# A nanobody at the helical face of ClpS

The target was the ATP-dependent Clp protease adapter protein ClpS from Shinella: MSNGDTTLTPKTSTKPKLERPKLYKVLLVNDDYTPREFVVLVLKAVFRMAEETSYRVMMTAHKMGTCVVVICARDIAETKAKEATDLAKEAGYPLLFQTEPEE

The starting binder was a nanobody (VHH): QVQLQESGGGLVQPGGSLRLSCAASGFTLSFYLMSWVRQAPGEGREWVSSIIPDDDSIFYAKSVKGRFTIARDNVKNTLYLLMDSLKSDDTAVYYCAKYARTRYGSSMSWGQGTQVTVSS

A model of the two together, with the target as the first chain:
């Protein structure tokens, strides 16, 4: 069986694999300058997070350095992270939301 | 055309009160996140208060909680900031701000501001 036959042997028909969107985390990054109530406001306004959960996410980021806010498709995650970060920037705060793959 | 016009600032003694108004045109206030933000001379911006359109939740900065009240009059399409127990630290230009989603993220649309001066 020679290697020369591999180009002449048709492969079984291949379909493209069903492509699932890769999921991305949005992370709230702690900082020491943004008021805690403003963080909760951003979580509620941009991510539509319930108030009690928003306080817990804010406190987790304070304690651990970051906290996952939401996991969703890349384009939605990037859009929401930018919306939230821009809202804070316009108010004069360094509050940062980042995205990273969920793996 | 979206416009925000602040008024009601002035000179007041410590312990005094003022009501700031922000008349909005070109959009319906109750559909948007609305904020008061202030800036003292030589300082960065300081968020004061917000009202969220989804559930009308109200938020205050720690420095003003219990002294200031944000309110919205949907008939007049006007945002208010009722300021009580004013202190010299409250001296600033006060801006009304509308959260706006843009093609490339978000920004706030700002009014021209109204000066509040608390003289001790």
């Amino acid at each position: 069986m020679s290697n020369g036959d591999t180009t002449l042997t048709p492969k079984t028909s291949t379909k493209p694999k069903l492509e699932r969107p890769k999921l991305y985390k949005v992370l709230l990054v702690n900082d020491d300058y943004t008021p805690r109530e403003f963080v909760v406001l951003v979580l509620k306004a941009v991510f539509r997070m319930a108030e009690e959960t928003s306080y817990r996410v804010m406190m987790t980021a304070h304690k651990m350095g970051t906290c996952v806010v939401v996991i969703c498709a890349r384009d939605i995650a990037e859009t929401k992270a930018k919306e939230a970060t821009d809202l804070a920037k316009e108010a004069g705060y360094p509050l940062l939301f980042q995205t990273e793959p969920e793996e | 055309q979206v416009q925000l016009q602040e008024s009601g600032g002035g000179l007041v003694q410590p312990g005094g009160s003022l009501r700031l108004s922000c008349a909005a045109s070109g959009f319906t206030l109750s559909f948007y996140l609305m904020s008061w933000v202030r800036q003292a001379p030589g300082e960065g911006r300081e968020w004061v208060s917000s009202i969220i359109p989804d559930d009308d939740s109200i938020f205050y900065a720690k420095s003003v909680k219990g002294r200031f009240t944000i309110a919205r009059d949907n008939v007049k399409n006007t945002l208010y900031l009722l300021m009580d127990s004013l202190k010299s630290d409250d001296t600033a230009v006060y801006y009304c701000a509308k959260y706006a989603r843009t093609r490339y993220g978000s920004s706030m649309s700002w009014g021209q501001g109204t000066q509040v001066t608390v003289s001790s």

The site spanned two helical stretches of ClpS. One presented hydrophobic V40 and L41 near the positive charges of K44 and loop residue R48, while the other presented L87 among acidic E83, D86 and E90. The nanobody met the first mainly with CDR2 and framework residue W47, and the second mainly with CDR3. Numbering is sequential along each chain and follows no antibody scheme.

All structures and outcomes here were predicted by computation, and none came from an experiment. Each mutant was made from the running best and compared with it.

## The margins of CDR3 and CDR1

The swap S107A, in CDR3, underperformed the starting design in silico. Serine had only grazed target E90, and alanine found no lasting partner. The hydroxyl may have been useful beside this acidic residue, though so faint a contact offered little explanation.

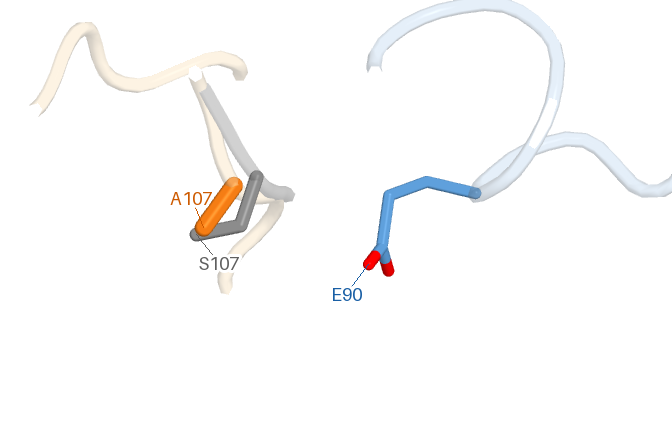
S107A beside target E90, with the old side chain in gray, the new one in orange and the target residue in blue. Only one of the repeated predictions is pictured each time, with dashes for its possible hydrogen bonds; some don't hold up in repeat predictions, and the text doesn't count them.

Y32S, in CDR1, outperformed the starting design in silico and became the running best. Neither tyrosine nor serine kept up any contact with ClpS, so the contacts did not explain the gain. An indirect effect on loop shape was one possibility.

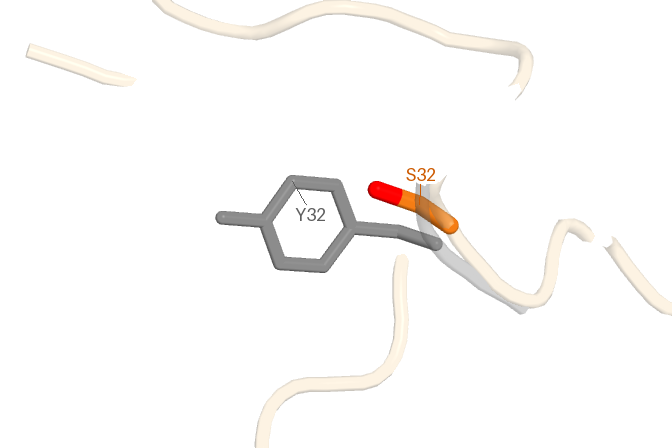
Y32S, with no target residue close enough to be drawn.

## CDR2 and the loops across the site

In CDR2, D54T underperformed the running best in silico. Aspartate had formed a salt bridge with target R48, which threonine hardly reached. A hydroxyl cannot balance the charge of an arginine as a carboxylate can, so the lost ion pair was the likely cost.

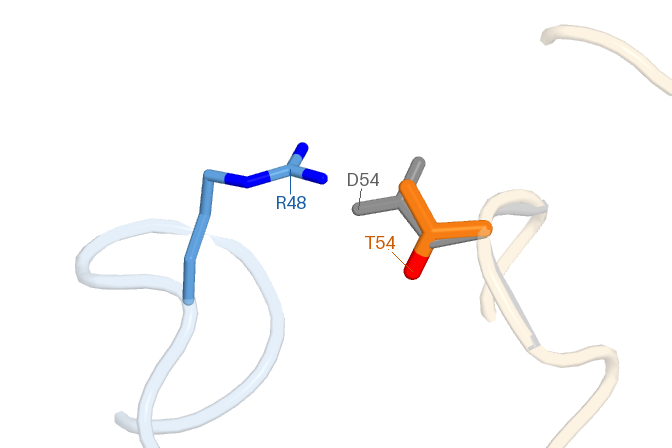
D54T beside target R48.

The double mutant F59L/S107F outperformed the running best in silico, and both swaps were carried forward. In CDR2, leucine kept the old ring's contacts with target V40 and L41 but gave up K44. In CDR3, the new phenylalanine lay against target E90, and neighbouring binder M108 gained a hydrogen bond from its backbone to that glutamate.

Elsewhere, binder R101 no longer sat near the like charge of target K80. Binder D55 lost its salt bridge to target K44, and binder S106 its hydrogen bond to the backbone of target E83. Closer engagement of E90 may have outweighed these losses, but neither swap was tested alone, so the credit belonged to the pair.

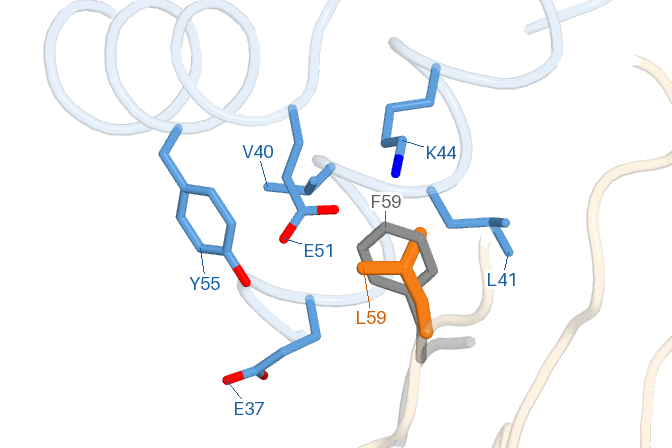
F59L among target E37, V40, L41, K44, E51 and Y55.

L33F/R101I, spanning CDR1 and CDR3, underperformed in silico. Phenylalanine added target L41 to the A45 and L87 that leucine had touched, and binder L59 picked up target K44. Isoleucine stayed against target E83 but could not reproduce the arginine's salt bridge. The extra packing may have been a poor trade for that ion pair, although the ring itself could also have been a poor fit.

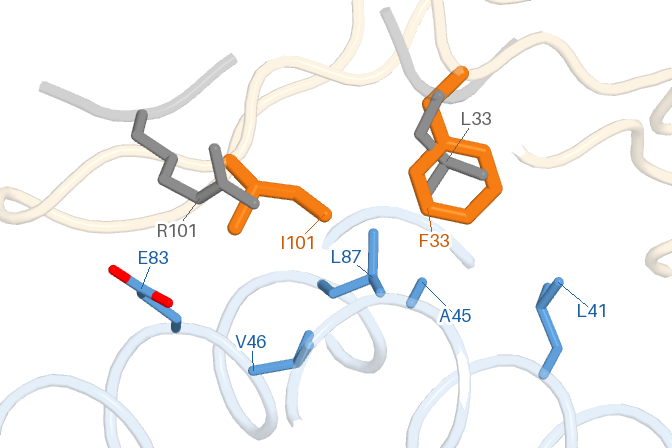
L33F/R101I with target L41, A45, V46, E83 and L87.

## The surface around target L87 and L41

With Y99W in CDR3, the mutant outperformed the running best in silico and took its place. Tyrosine had rested on target L87 and hydrogen-bonded to the backbone of E83. Tryptophan gave up that bond but spread across target V46, E83 and L87, reaching both helical stretches.

Binder S106 also gained hydrogen bonds to the backbone of target E83 and L87, while binder R101 was again close to target K80. The broad indole probably covered this surface more fully and helped seat the rest of the loop.

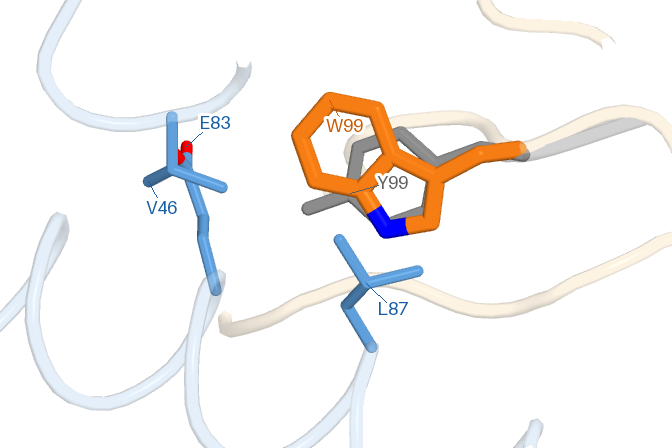
Y99W against target V46, E83 and L87.

At the same position, W99R underperformed in silico. Arginine retained target L87 but lost V46 and E83, and binder R101 lost both its packing and its salt bridge with E83. A positive charge might seem suited to an acidic helix, yet this one formed no ion pair, and its flexible chain was probably a poor substitute for a flat ring.

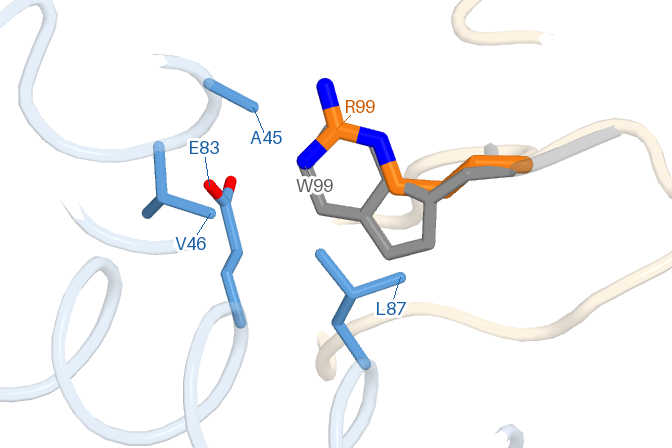
W99R with target A45, V46, E83 and L87.

The CDR2 swap S50R underperformed by a wide margin in silico. The small serine had sat against target L41, whereas the arginine mutant could not be placed reliably on ClpS, leaving its contacts unknown. A long, charged side chain plausibly had no room against this hydrophobic patch.

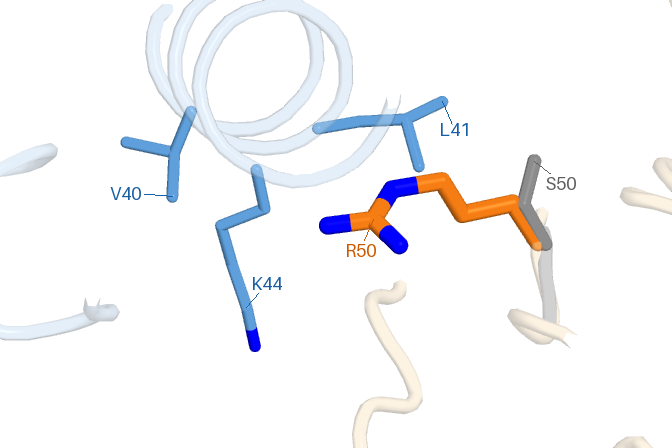
S50R laid onto the earlier design's pose, with target V40, L41 and K44.

## The basic edge at target K44 and R48

D54M/S57T, also in CDR2, heavily underperformed in silico. Methionine lay along target R48 without the aspartate's salt bridge, and threonine touched target K44 without the serine's hydrogen bond. Farther away, binder W99 exchanged target V46 for E90, binder R45 left target A91, and binder S106 lost its bond to the backbone of target E83.

Both basic residues of the target thus kept a neighbour but lost a polar interaction. That probably contributed to the drop, though the share of each swap remained unresolved.

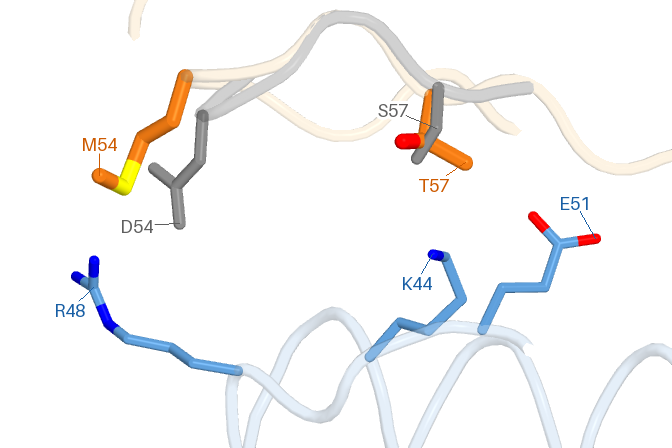
D54M/S57T with target K44, R48 and E51.

## CDR3 along the acidic helix

M108F matched the running best in silico, more or less, and was not kept. Phenylalanine preserved the packing and backbone hydrogen bond with target E90 and also reached L87 and A91. Binder W99 gained a hydrogen bond to target E83 and contact with D86 and E90, but left V46. Binder S106 lost its bond to the E83 backbone, while binder R101 was no longer near target K80. Gains and losses appeared to cancel, so a wider footprint brought no predicted advantage.

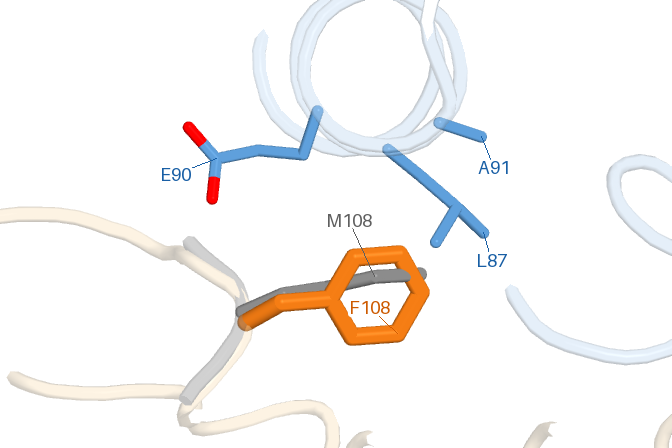
M108F with target L87, E90 and A91.

The Y104W mutant underperformed in silico. Tyrosine had brushed target K82 and D86, while tryptophan settled against nothing on ClpS. Binder S106 lost its hydrogen bond and packing with target E83, and binder W99 shifted from target V46 toward D86 and E90. The bulkier ring may have disturbed the loop around more important residues.

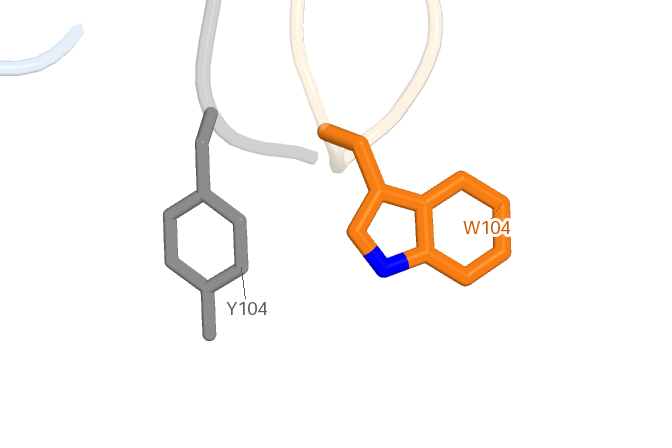
Y104W, with no target residue near enough to be shown.

S106T also underperformed the running best in silico. Serine had nestled against target E83, hydrogen-bonded to the backbone of E83 and L87, and bonded to D86 through its own backbone. Threonine merely leaned on D86. Although it retained a hydroxyl, its added methyl group probably prevented the close approach that these bonds required.

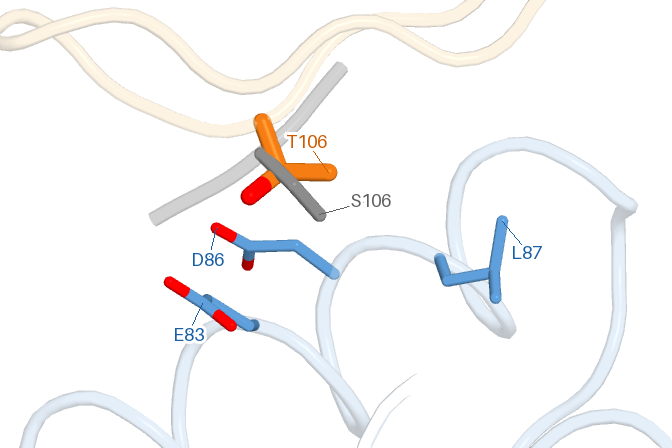
S106T with target E83, D86 and L87.

Y104D came out about level in silico, and tyrosine stayed. Aspartate, like the ring it replaced, only skimmed target K82 and D86. Tolerance of such a different side chain suggested that the tyrosine contributed little directly, even though the larger tryptophan had been unfavourable.

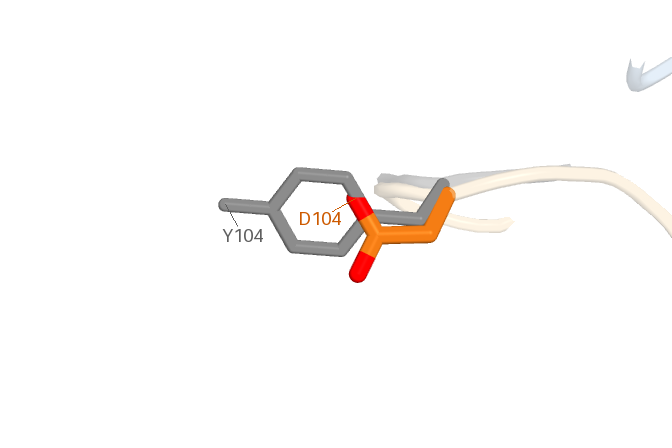
Y104D, with no target residue within drawing distance.

## The hydrophobic contacts of CDR2 and CDR3

In silico, I52F/L59G underperformed severely. Phenylalanine kept the isoleucine's contacts with target L41 and K44 and added A45. Glycine, having no side chain, surrendered the leucine's hold on target V40 and L41, and binder D54 lost its salt bridge to target R48. Uncovering the hydrophobic patch, displacing CDR2 with a larger ring, or both could have caused the decline.

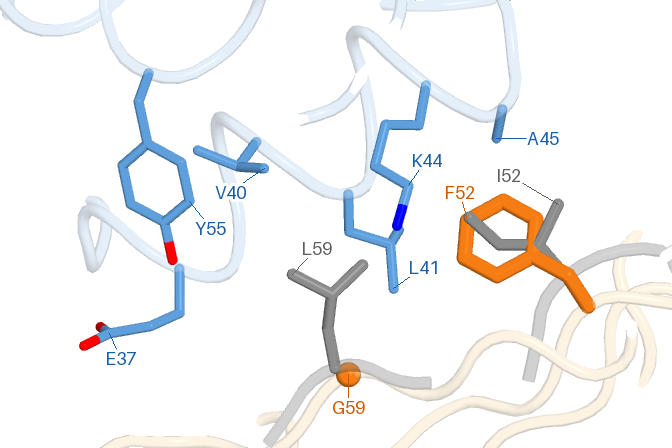
I52F/L59G among target E37, V40, L41, K44, A45 and Y55.

W99I greatly underperformed the running best in silico. Isoleucine reached target L87 but neither V46 nor E83. Binder R101 lost its packing and salt bridge with target E83, and binder R45 lost target A91. New contacts from binder F107 to target E90 and binder M108 to target A91 did not compensate. Hydrophobic character without the reach of the indole appeared insufficient.

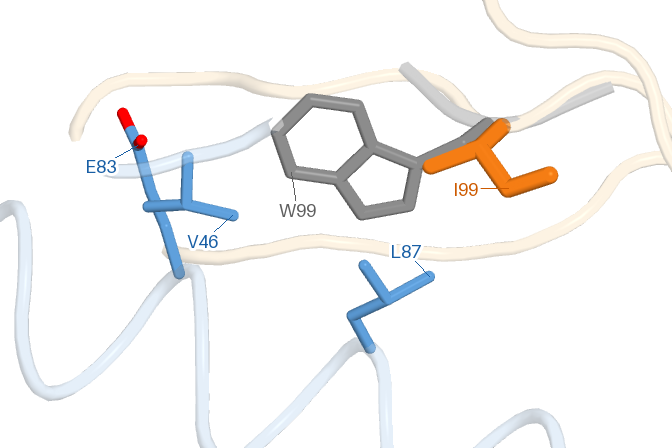
W99I with target V46, E83 and L87.

W99L underperformed in silico as well, though less sharply. Leucine made only glancing contact with target L87, and binder S106 lost its bonds to the backbone of target E83 and L87, while binder I52 gained target A45. The salt bridge from binder R101 survived, which may have softened the loss relative to isoleucine. That could not be the whole explanation, since W99R had broken the same bridge without falling as far as W99I.

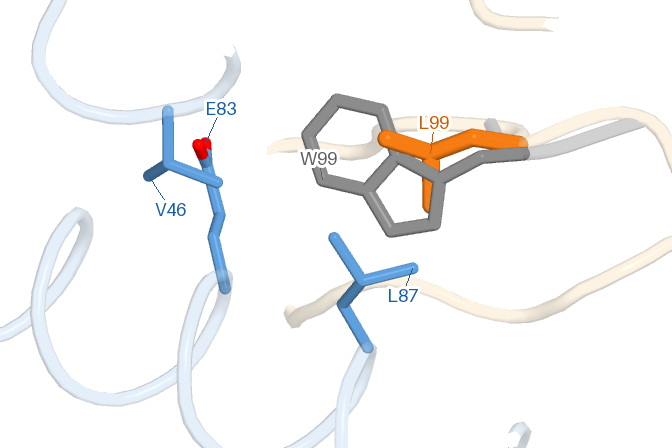
W99L with target V46, E83 and L87.

## CDR2 opposite target R48

D54E performed about as well as the running best in silico and was not carried forward. Glutamate kept the salt bridge to target R48 and added some packing against it. Together with the threonine and methionine mutants, this suggested that negative charge mattered more here than exact side-chain length.

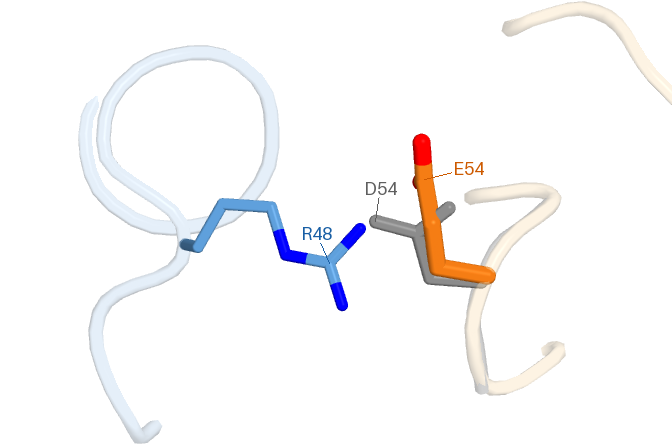
D54E beside target R48.

## The interface as a whole

The best design overall carried Y32S/F59L/Y99W/S107F. It far outperformed the starting nanobody in silico, and its interface was predicted with confidence.

Its sequence was: QVQLQESGGGLVQPGGSLRLSCAASGFTLSFSLMSWVRQAPGEGREWVSSIIPDDDSILYAKSVKGRFTIARDNVKNTLYLLMDSLKSDDTAVYYCAKWARTRYGSFMSWGQGTQVTVSS

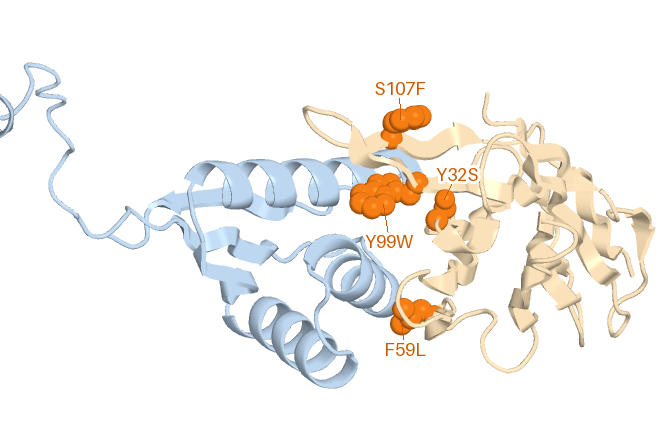
The final complex, with ClpS in pale blue, the nanobody in pale orange and the side chains that differ from the start as orange spheres.

The predictions favoured a hydrophobic centre flanked by specific polar partners. At binder position 99, tryptophan was the best residue tried, spanning target V46, E83 and L87, with binder L33 also touching L87. Binder W47, S50, I52 and L59 surrounded target L41, though W47 was never varied. Leucine at 59 and phenylalanine at 107 were favoured as a pair, even though the ring's contact with target E90 did not persist in the final model. Serine at 32 was favoured without any evident contact.

Around this centre, the models preferred an acidic residue at binder position 54 for target R48, and a small serine at 106 for hydrogen bonds along the acidic helix. Less directly, the double mutants supported a hydrogen-bonding serine at 57 for target K44 and an arginine at 101 for target E83. Position 108 accepted methionine or phenylalanine, and 104 accepted tyrosine or aspartate.

The predictions argued against arginine at binder position 50, aliphatic or basic replacements at 99, tryptophan at 104, branching at 106, alanine at 107, and a ring at 52 combined with glycine at 59. Added packing was no dependable substitute for the salt bridges to target R48 and E83.